The target is a SAM-dependent methyltransferase TRM5/TYW2-type domain-containing protein from unclassified Theionarchaea, possibly just one domain of it.

Target sequence: MRYAKVGDIALVRIPEGEEQTEQEIAHAICEQDTSVKVVLRQFGRYGEFRKQKVKVLIGDRTDTIHTEYGVKIHIDLQETYFSEREKTERQRLKNVIVPHEKILVLFAGVGVIPLMIAKEKDVDITAVEKNEKAFSLMKENIEMNSLEGLINPILQDAYTFEGGEFDRVIVPQPYRHHSFEYVKSLVKVKGFLHYYTWVTTQQDIPAFPGFCTVETKTLFSYAPGVWKICIDMQKM

Starting binder sequence: NNEIIEFFEMMLEIIEDIREELFDAYEDFEFNSDHMSPEDKAEMEEIFMIMFRILFKLERRIDKAMEEVERQ

In silico complex, binder last:
């Protein structure tokens, strides 16, 4: 029996039509791992915020505290997006940050990227998120951690944000390509852009006029033949 | 030119909506496919792969067409 664990929550997949065994599976998980306090049955994700359809099998909540590289992050696994698969990439991104930068993070979610950076770096981060639940958790997470940098959370649609120019802009999920000129305008000359997107071939990478590619990093397969990548760029 | 660009932008939004639904459908398939034979599962994954590639290819064609119009 396989399950994913985030904080004290176990996430389990159970085939459709086998609901009569779900309580037995859930209790077996808790007996096997006493640190598990909640068991959620997953049914997939939906909608623009990638909310997760779940059923609570044991416990009475869908949120937990995740710890990653000394940062505590309150996450609601039903209402907000979070991926443990991106843990290594978040550390790589943190390691390229220069202190004293003015940084913009679009689609900030519950604040994982801003927190990972600001925990150790003296920077000024503007973090934009449209999901009200994720935004509320991001504010809580900022208060919950001792930070070297500053995070200014903003409840707004990333596609409409007009906050000036930044030394570094991080776009953790695909930005609609017809909106790239807007994202380009947010980056100062000689500033950096970290652009995350899906590709099936190299030809899927849109043109980035005015930027020089520093590095392209392949993260993981998102679906059959679809890869998530990060393109690190500098504005010329 | 503005009307043509607006038409292409609408087509791109439709493609993005379909792609999001396709990701949701793949996630549902993955969660509900543990009982399938390995052969049937592989066939379904190939179908998903083909569908994703078609959507990305259409997006590229539309982007190229928009760029050509904007040069005029």
């Amino acid at each position: 029996m396989r399950y994913a664990k985030v904080g004290d929550i176990a996430l389990v997949r159970i085939p459709e039509g086998e609901e009569q065994t779900e309580q037995e599976i859930a209790h077996a998980i808790c007996e096997q791992d006493t640190s598990v306090k909640v068991v959620l049955r997953q049914f997939g994700r939906y909608g623009e915020f990638r909310k997760q359809k779940v059923k609570v099998l044991i416990g009475d909540r869908t949120d937990t505290i995740h710890t990653e590289y000394g940062v505590k992050i309150h996450i609601d696994l039903q209402e907000t997006y979070f991926s443990e698969r991106e843990k290594t990439e978040r550390q790589r991104l943190k390691n390229v940050i220069v202190p004293h930068e003015k940084i913009l993070v679009l689609f900030a979610g519950v604040g994982v990227i801003p927190l990972m950076i600001a925990k150790e770096k003296d920077v000024d981060i503007t973090a934009v998120e449209k999901n009200e639940k994720a935004f509320s958790l991001m504010k809580e997470n900022i208060e919950m951690n001792s930070l070297e940098g500053l995070i200014n959370p903003i409840l707004q649609d990333a596609y409409t944000f007009e906050g000036g120019e930044f030394d570094r802009v991080i776009v953790p999920q695909p930005y609609r390509h017809h909106s790239f000129e807007y994202v380009k305008s947010l980056v100062k000359v000689k500033g950096f852009l970290h652009y995350y997107t899906w590709v099936t071939t190299q030809q899927d990478i849109p043109a980035f006029p005015g930027f020089c590619t520093v590095e392209t990093k392949t993260l993981f397969s998102y679906a059959p033949g679809v890869w998530k990548i990060c393109i690190d760029m500098q504005k010329m | 030119n503005n009307e043509i660009i607006e038409f292409f932008e609408m087509m791109l939004e439709i493609i993005e909506d379909i792609r999001e639904e396709l990701f949701d459908a793949y996630e549902d398939f993955e969660f509900n496919s543990d009982h399938m034979s390995p052969e049937d599962k592989a066939e379904m994954e190939e179908i998903f792969m083909i569908m994703f590639r078609i959507l990305f290819k259409l997006e590229r064609r539309i982007d190229k067409a928009m760029e050509e119009v904007e040069r005029q």

All structures and outcomes described here were predicted by computation, and none was measured experimentally.

The first design combined Glu30→Tyr and Arg53→Lys. Binder Glu30 had formed a salt bridge with target Arg13, and Arg53 had rested against target Thr200. The variant behaved in the prediction as a binder equivalent to the starting sequence, which remained the parent. Lys53 stayed on Thr200, but the pose shifted, with Tyr30 hydrogen-bonding to target Arg2 and binder Asp24 taking over Arg13. The new pairings probably made up for the old.

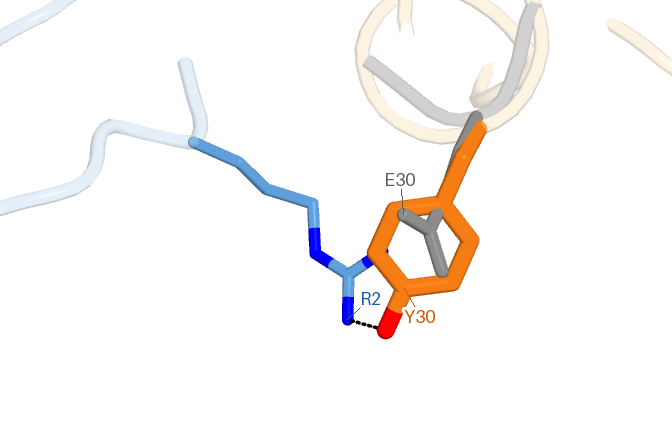
Glu30→Tyr near target Arg2, with the old binder laid onto the new pose; in the close-ups the old side chain is gray, the new one orange and target residues blue. Only one of the repeated predictions is pictured each time, with dashes for its possible hydrogen bonds; the discussion ignores those that don't recur across predictions.

Next came Phe23→Tyr with Glu30→Arg. Binder Phe23 had sat against target Trp198, Tyr222 and Val226, while Glu30 paired with Arg13. With both changes in place, the binder was predicted to underperform the parent sequence, and no reliable pose emerged. A hydroxyl in a hydrophobic patch could have been costly, as could a positive charge facing Arg13, but the two effects could not be separated.

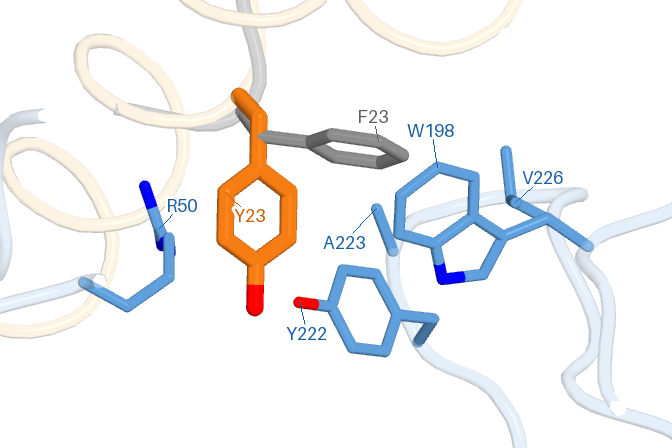
Phe23→Tyr, laid onto the earlier pose, with target Arg50, Trp198, Tyr222, Ala223 and Val226.

Arg60→Ala removed a side chain on the binder's second helix that had lain against target Gln203 and formed a salt bridge with Asp204. The modelled complex was likely no different in strength, and the parent sequence was kept. Ala60 made no lasting contact, and binder Phe56 also lost touch with Asp204. The salt bridge apparently contributed little, as is common when water competes for both charges.

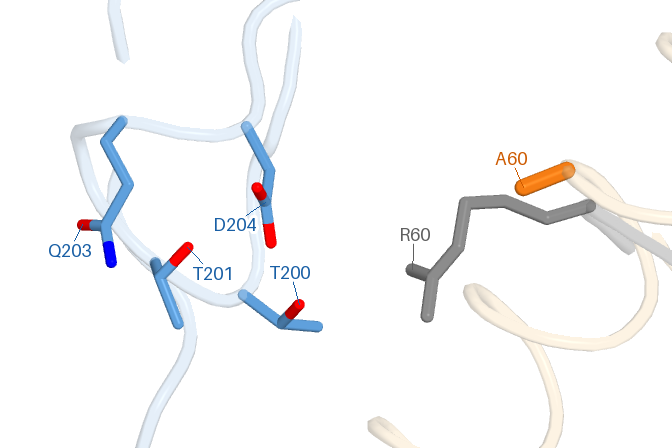
Arg60→Ala with target Thr200, Thr201, Gln203 and Asp204.

Leu12→Ser changed a residue on the first helix that had only grazed target His177. This variant's predicted binding paralleled that of the parent sequence, and it was not carried forward. Ser12 did not engage the target. Elsewhere, binder Glu16 gained a salt bridge to target Arg176 while Arg60 lost its own to Asp204. Leu12 seemed too peripheral to matter much.

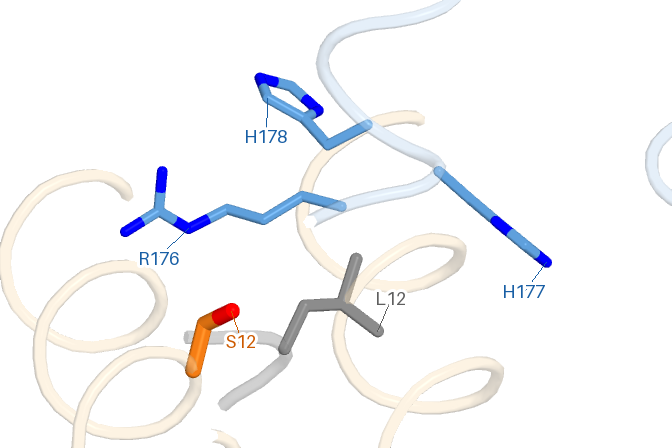
Leu12→Ser with target Arg176, His177 and His178.

Phe52→Tyr added a hydroxyl to a ring on the second helix that had leaned on target Ala223 and Val226. The calculation suggested that this left affinity lower, and the change was dropped. The complex could not be placed with confidence, so there were no contacts to inspect. Plausibly, these nonpolar neighbors offered the hydroxyl little in return for the water it would have to shed.

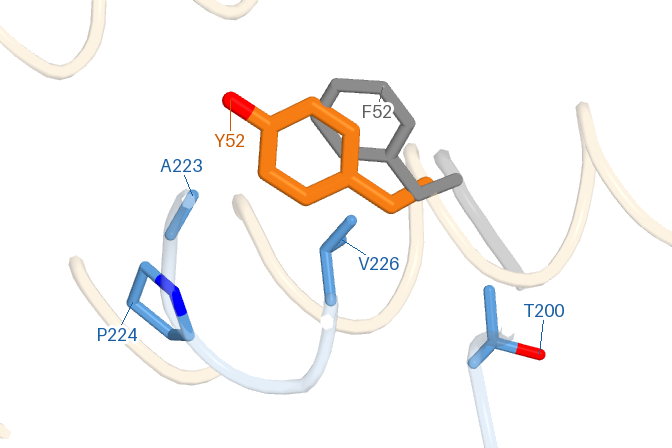
Phe52→Tyr with target Thr200, Ala223, Pro224 and Val226.

Glu20→Gln neutralized a residue on the first helix that had just brushed target Arg50. Upon this change, the complex was predicted to form more readily, and the design became the parent sequence. Gln20 lay against target Gly47 and hydrogen-bonded to its backbone. Binder Asp24 also bonded to that backbone, and Glu27 settled against target Tyr46. An amide can donate a hydrogen bond where a carboxylate cannot, and it may also have sat more comfortably near target Glu48.

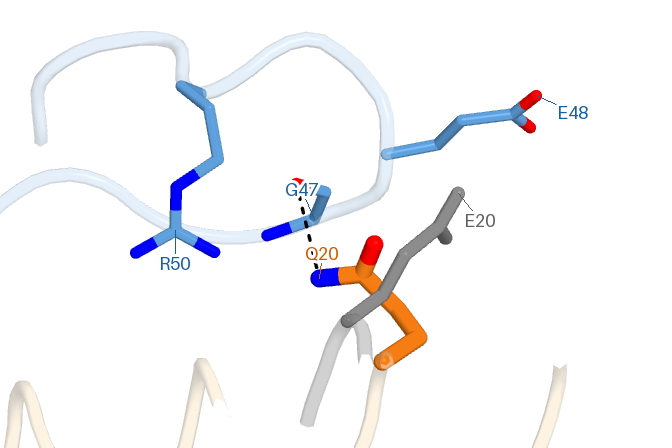
Glu20→Gln with target Gly47, Glu48 and Arg50.

Asp63→Arg reversed a charge late in the second helix, where the aspartate had touched and hydrogen-bonded to target His177. The variant behaved as an improved binder in the prediction and became the new parent sequence. Arg63 lay against His177, and binder Glu16 now hydrogen-bonded to the histidine. The longer side chain may have covered the ring better while leaving its polar edge to Glu16, though the contacts only partly explained the gain.

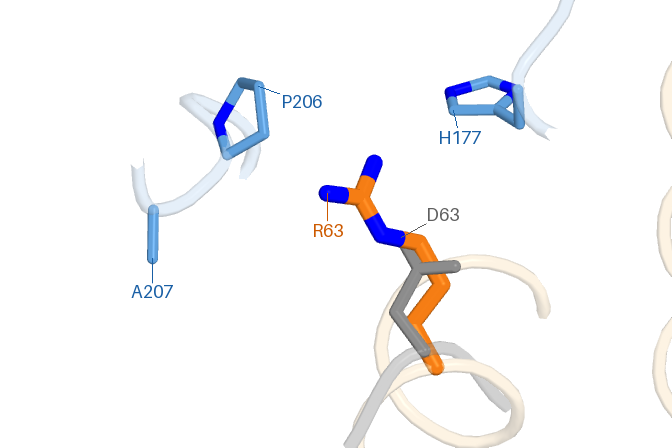
Asp63→Arg with target His177, Pro206 and Ala207.

Tyr26→Trp and Met49→Ala then came together. Tyr26, on the first helix, had rested on target Ala223 and Pro224, and Met49, on the second, on Pro224 and Gly225. With the pair in place, the binder was predicted to outperform the parent sequence, and both changes were carried forward. Trp26 kept the tyrosine's partners, while Ala49 touched only Pro224. Binder Phe48 now reached that proline too, and Asp34 formed a salt bridge with target Arg13, although Asp28 let go of Tyr46. A broader ring on one side and less bulk on the other may have seated the proline more snugly, but neither change could be credited alone.

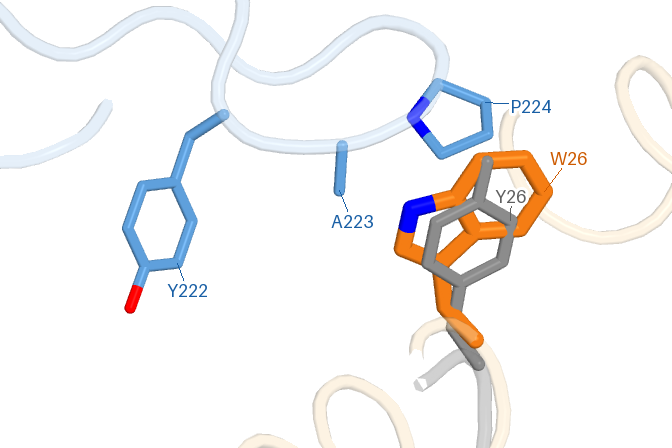
Tyr26→Trp with target Tyr222, Ala223 and Pro224.

Asn32→Lys and His35→Gly altered the end of the first helix and the adjoining loop. Asn32 had made only glancing contact with the target's Glu16, and His35 had no regular partner. The predicted complex was about as tight as before, so the parent sequence stood. Lys32 lay against the target's Glu16 without forming a salt bridge, and Gly35 stayed clear. The binder's own Glu16 lost its salt bridge to target Arg176. This edge of the interface appeared to offer little.

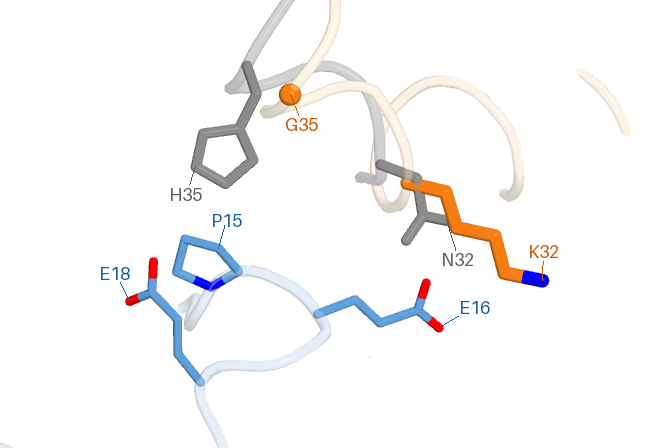
Asn32→Lys and His35→Gly with target Pro15, Glu16 and Glu18.

The next design paired Glu13→Phe with Glu27→Ala. Binder Glu13 had touched target His177. Glu27 had lain along target Gly44, Arg45 and Tyr46, hydrogen-bonding to the Arg45 backbone and forming a salt bridge with Arg50. The variant's computed binding fell short of the parent sequence's, and it was discarded. Neither new residue held on to the target, and binder Glu16 lost its hydrogen bonds to His177. Removing the well-connected Glu27 was the likelier cause, but Phe13 could have contributed.

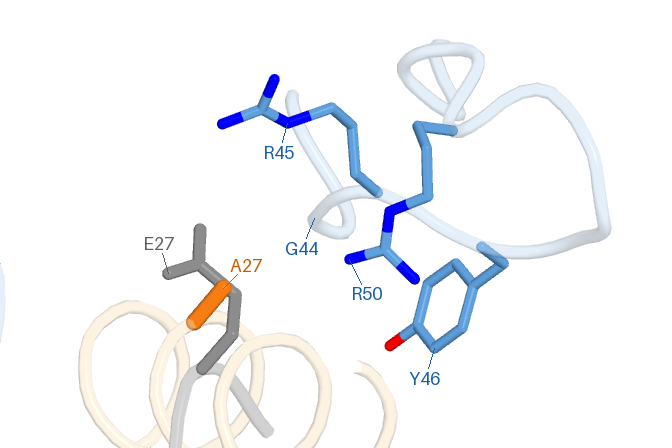
Glu27→Ala with target Gly44, Arg45, Tyr46 and Arg50.

Asp28→Glu lengthened an acidic side chain that by now scarcely reached target Tyr46. It seemed from the model that affinity stayed where it was, and the parent sequence was retained. Glu28 did hydrogen-bond to Tyr46, but such a bond may gain little over one to water, especially when it ties down a flexible side chain.

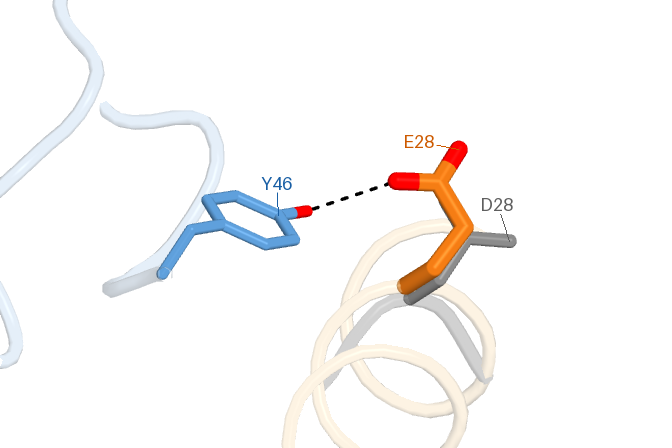
Asp28→Glu with target Tyr46.

Ala49→Gly removed the methyl group that had pressed against target Pro224. The complex was predicted to form less readily, and alanine stayed. Gly49 hardly reached the proline, and farther away the contacts of binder Leu12 with target His177 and of Glu30 with Arg13 gave way. Glycine probably cost both a small hydrophobic contact and some helix stability, so there was a limit to how far this position could shrink.

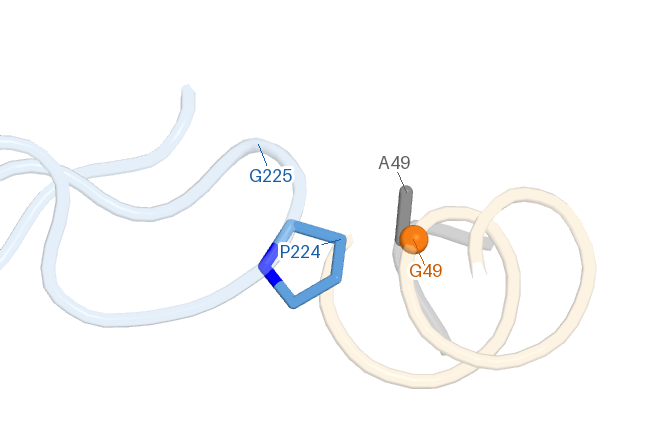
Ala49→Gly with target Pro224 and Gly225.

Glu30→Asp shortened a residue that had held target Arg13 through a salt bridge and a backbone hydrogen bond. The variant behaved as a compromised binder in the prediction and was set aside. Asp30 kept both interactions, but binder Gln20 came away from target Gly47, and Glu27 from Tyr46. Reaching Arg13 with a shorter side chain may have pulled the helix out of position. Aspartate also tends to support a helix less well than glutamate.

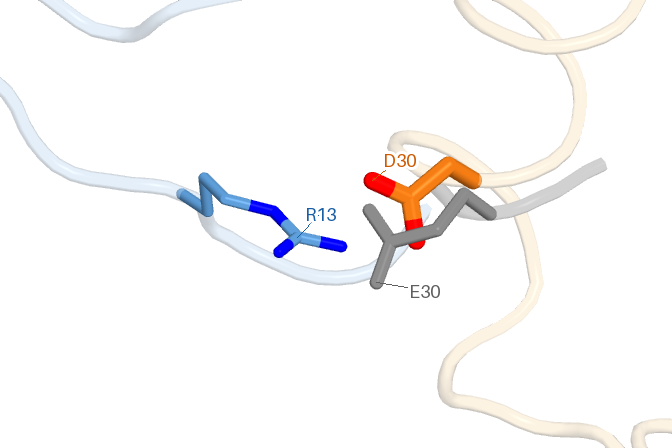
Glu30→Asp with target Arg13.

Glu16→Tyr was then combined with Arg53→Pro. Binder Glu16 had formed a salt bridge with target Arg176 and hydrogen bonds to the side chain and backbone of His177, whereas Arg53 had only skimmed Thr200. With these changes, the binder was predicted to underperform, and the parent sequence was kept. Tyr16 merely leaned on Arg176, Pro53 rested on Thr200, and binder Leu12 and Glu13 both left His177. Either the lost polar contacts or a proline distorting the second helix could have been responsible.

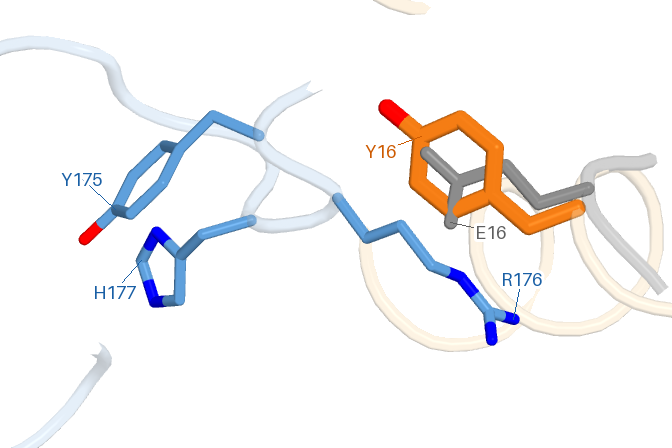
Glu16→Tyr with target Tyr175, Arg176 and His177.

Another design brought Glu27→Arg together with Phe52→Tyr. Glu27 had been anchored to the target's Arg45 backbone and to Arg50, and Phe52 had covered Ala223 and Val226. The modelled complex was likely looser than with the parent sequence, and neither change was adopted. Arg27 gave up the glutamate's contacts and bonded to the backbone of target Tyr222, ending up near the like charge of Arg85. Tyr52 did find room against Ala223, Pro224 and Val226. The charge reversal looked unfavorable, but Tyr52 had already fared worse on its own in an earlier parent, so the blame could not be assigned.

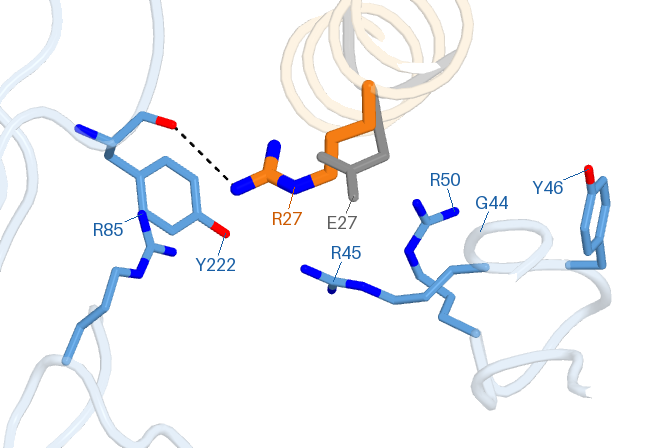
Glu27→Arg with target Gly44, Arg45, Tyr46, Arg50, Arg85 and Tyr222.

Glu16→Tyr was also tried alone, again replacing the glutamate that had bridged target Arg176 and His177. Its predicted binding paralleled that of the parent sequence, which stayed in place. Tyr16 lay against Arg176 without the glutamate's polar bonds, and binder Leu12 and Arg63 no longer rested on His177. Those bonds thus appeared replaceable, which pointed to Pro53 as the likely liability in the earlier pair.

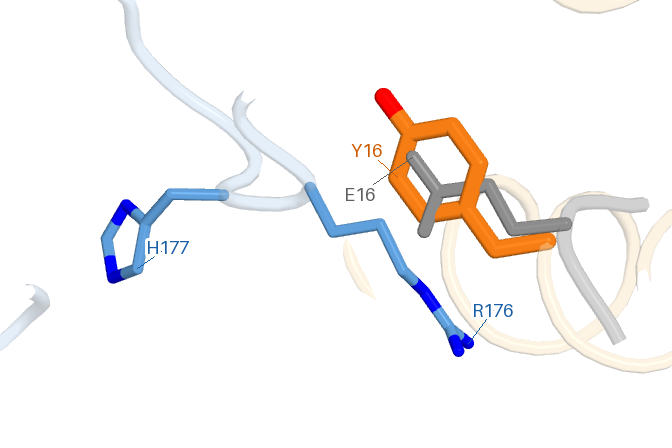
Glu16→Tyr with target Arg176 and His177.

Ile18→Met exchanged a residue on the first helix that had no consistent contact with the target. The change seemed to leave computed affinity where it was, and it was not kept. Met18 was equally uninvolved, and the binder presumably accommodated one hydrophobic side chain as well as the other.

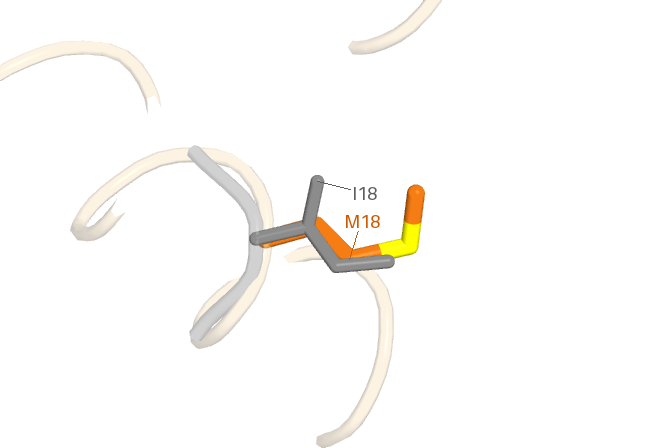
Ile18→Met, with no target residue close enough to be drawn.

Glu59→Phe put an aromatic ring on the second helix, at a position that had touched target His177 in the starting design but no longer did so reliably. The complex was predicted to form as readily as before, and the parent sequence was unchanged. Phe59 settled against His177, while binder Glu13 and Arg63 lost their hold on it. The ring seemed to trade places with existing partners rather than add to them.

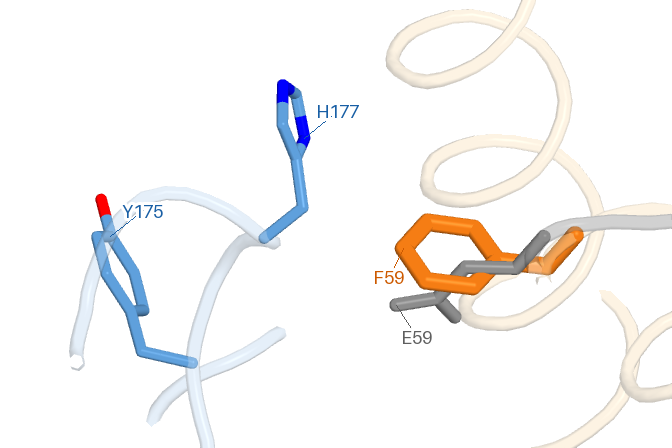
Glu59→Phe with target Tyr175 and His177.

The best design overall therefore carried Glu20→Gln, Asp63→Arg, Tyr26→Trp and Met49→Ala. It was predicted to bind far better than the starting sequence, with a confidently modelled interface.

Final binder sequence: NNEIIEFFEMMLEIIEDIRQELFDAWEDFEFNSDHMSPEDKAEMEEIFAIMFRILFKLERRIRKAMEEVERQ

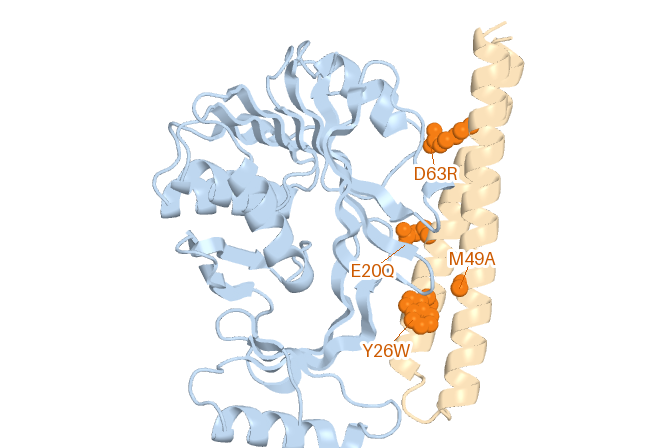
The whole final complex, with the target pale blue, the binder pale orange and the side chains that differ from the start as orange spheres.

For this target, the predictions favored a hydrophobic center in which binder Phe23, Phe52 and Phe56 covered the surface around target Trp198, Ala223 and Val226. Beside it, target Pro224 was best served by Trp26 together with a small residue at 49, alanine rather than glycine, with Phe48 alongside. Along the first helix, they favored a neutral amide at 20 for the target's Gly47 backbone and retained Asp24 and Glu27 facing Arg50. Binder Phe31 lay over target Gln42 to Gly44, and Glu30 and Asp34 met Arg13. At target His177, arginine was preferred to aspartate at binder position 63.

The predictions argued against tyrosine at binder position 52, aspartate at 30 and glycine at 49. Less certainly, because these came in pairs, they also disfavored proline at 53, tyrosine at 23, arginine at 30, and removing or reversing the charge at 27. The salt bridges from binder positions 16 and 60 appeared dispensable, and new contacts at 28, 32 and 59 brought no predicted gain.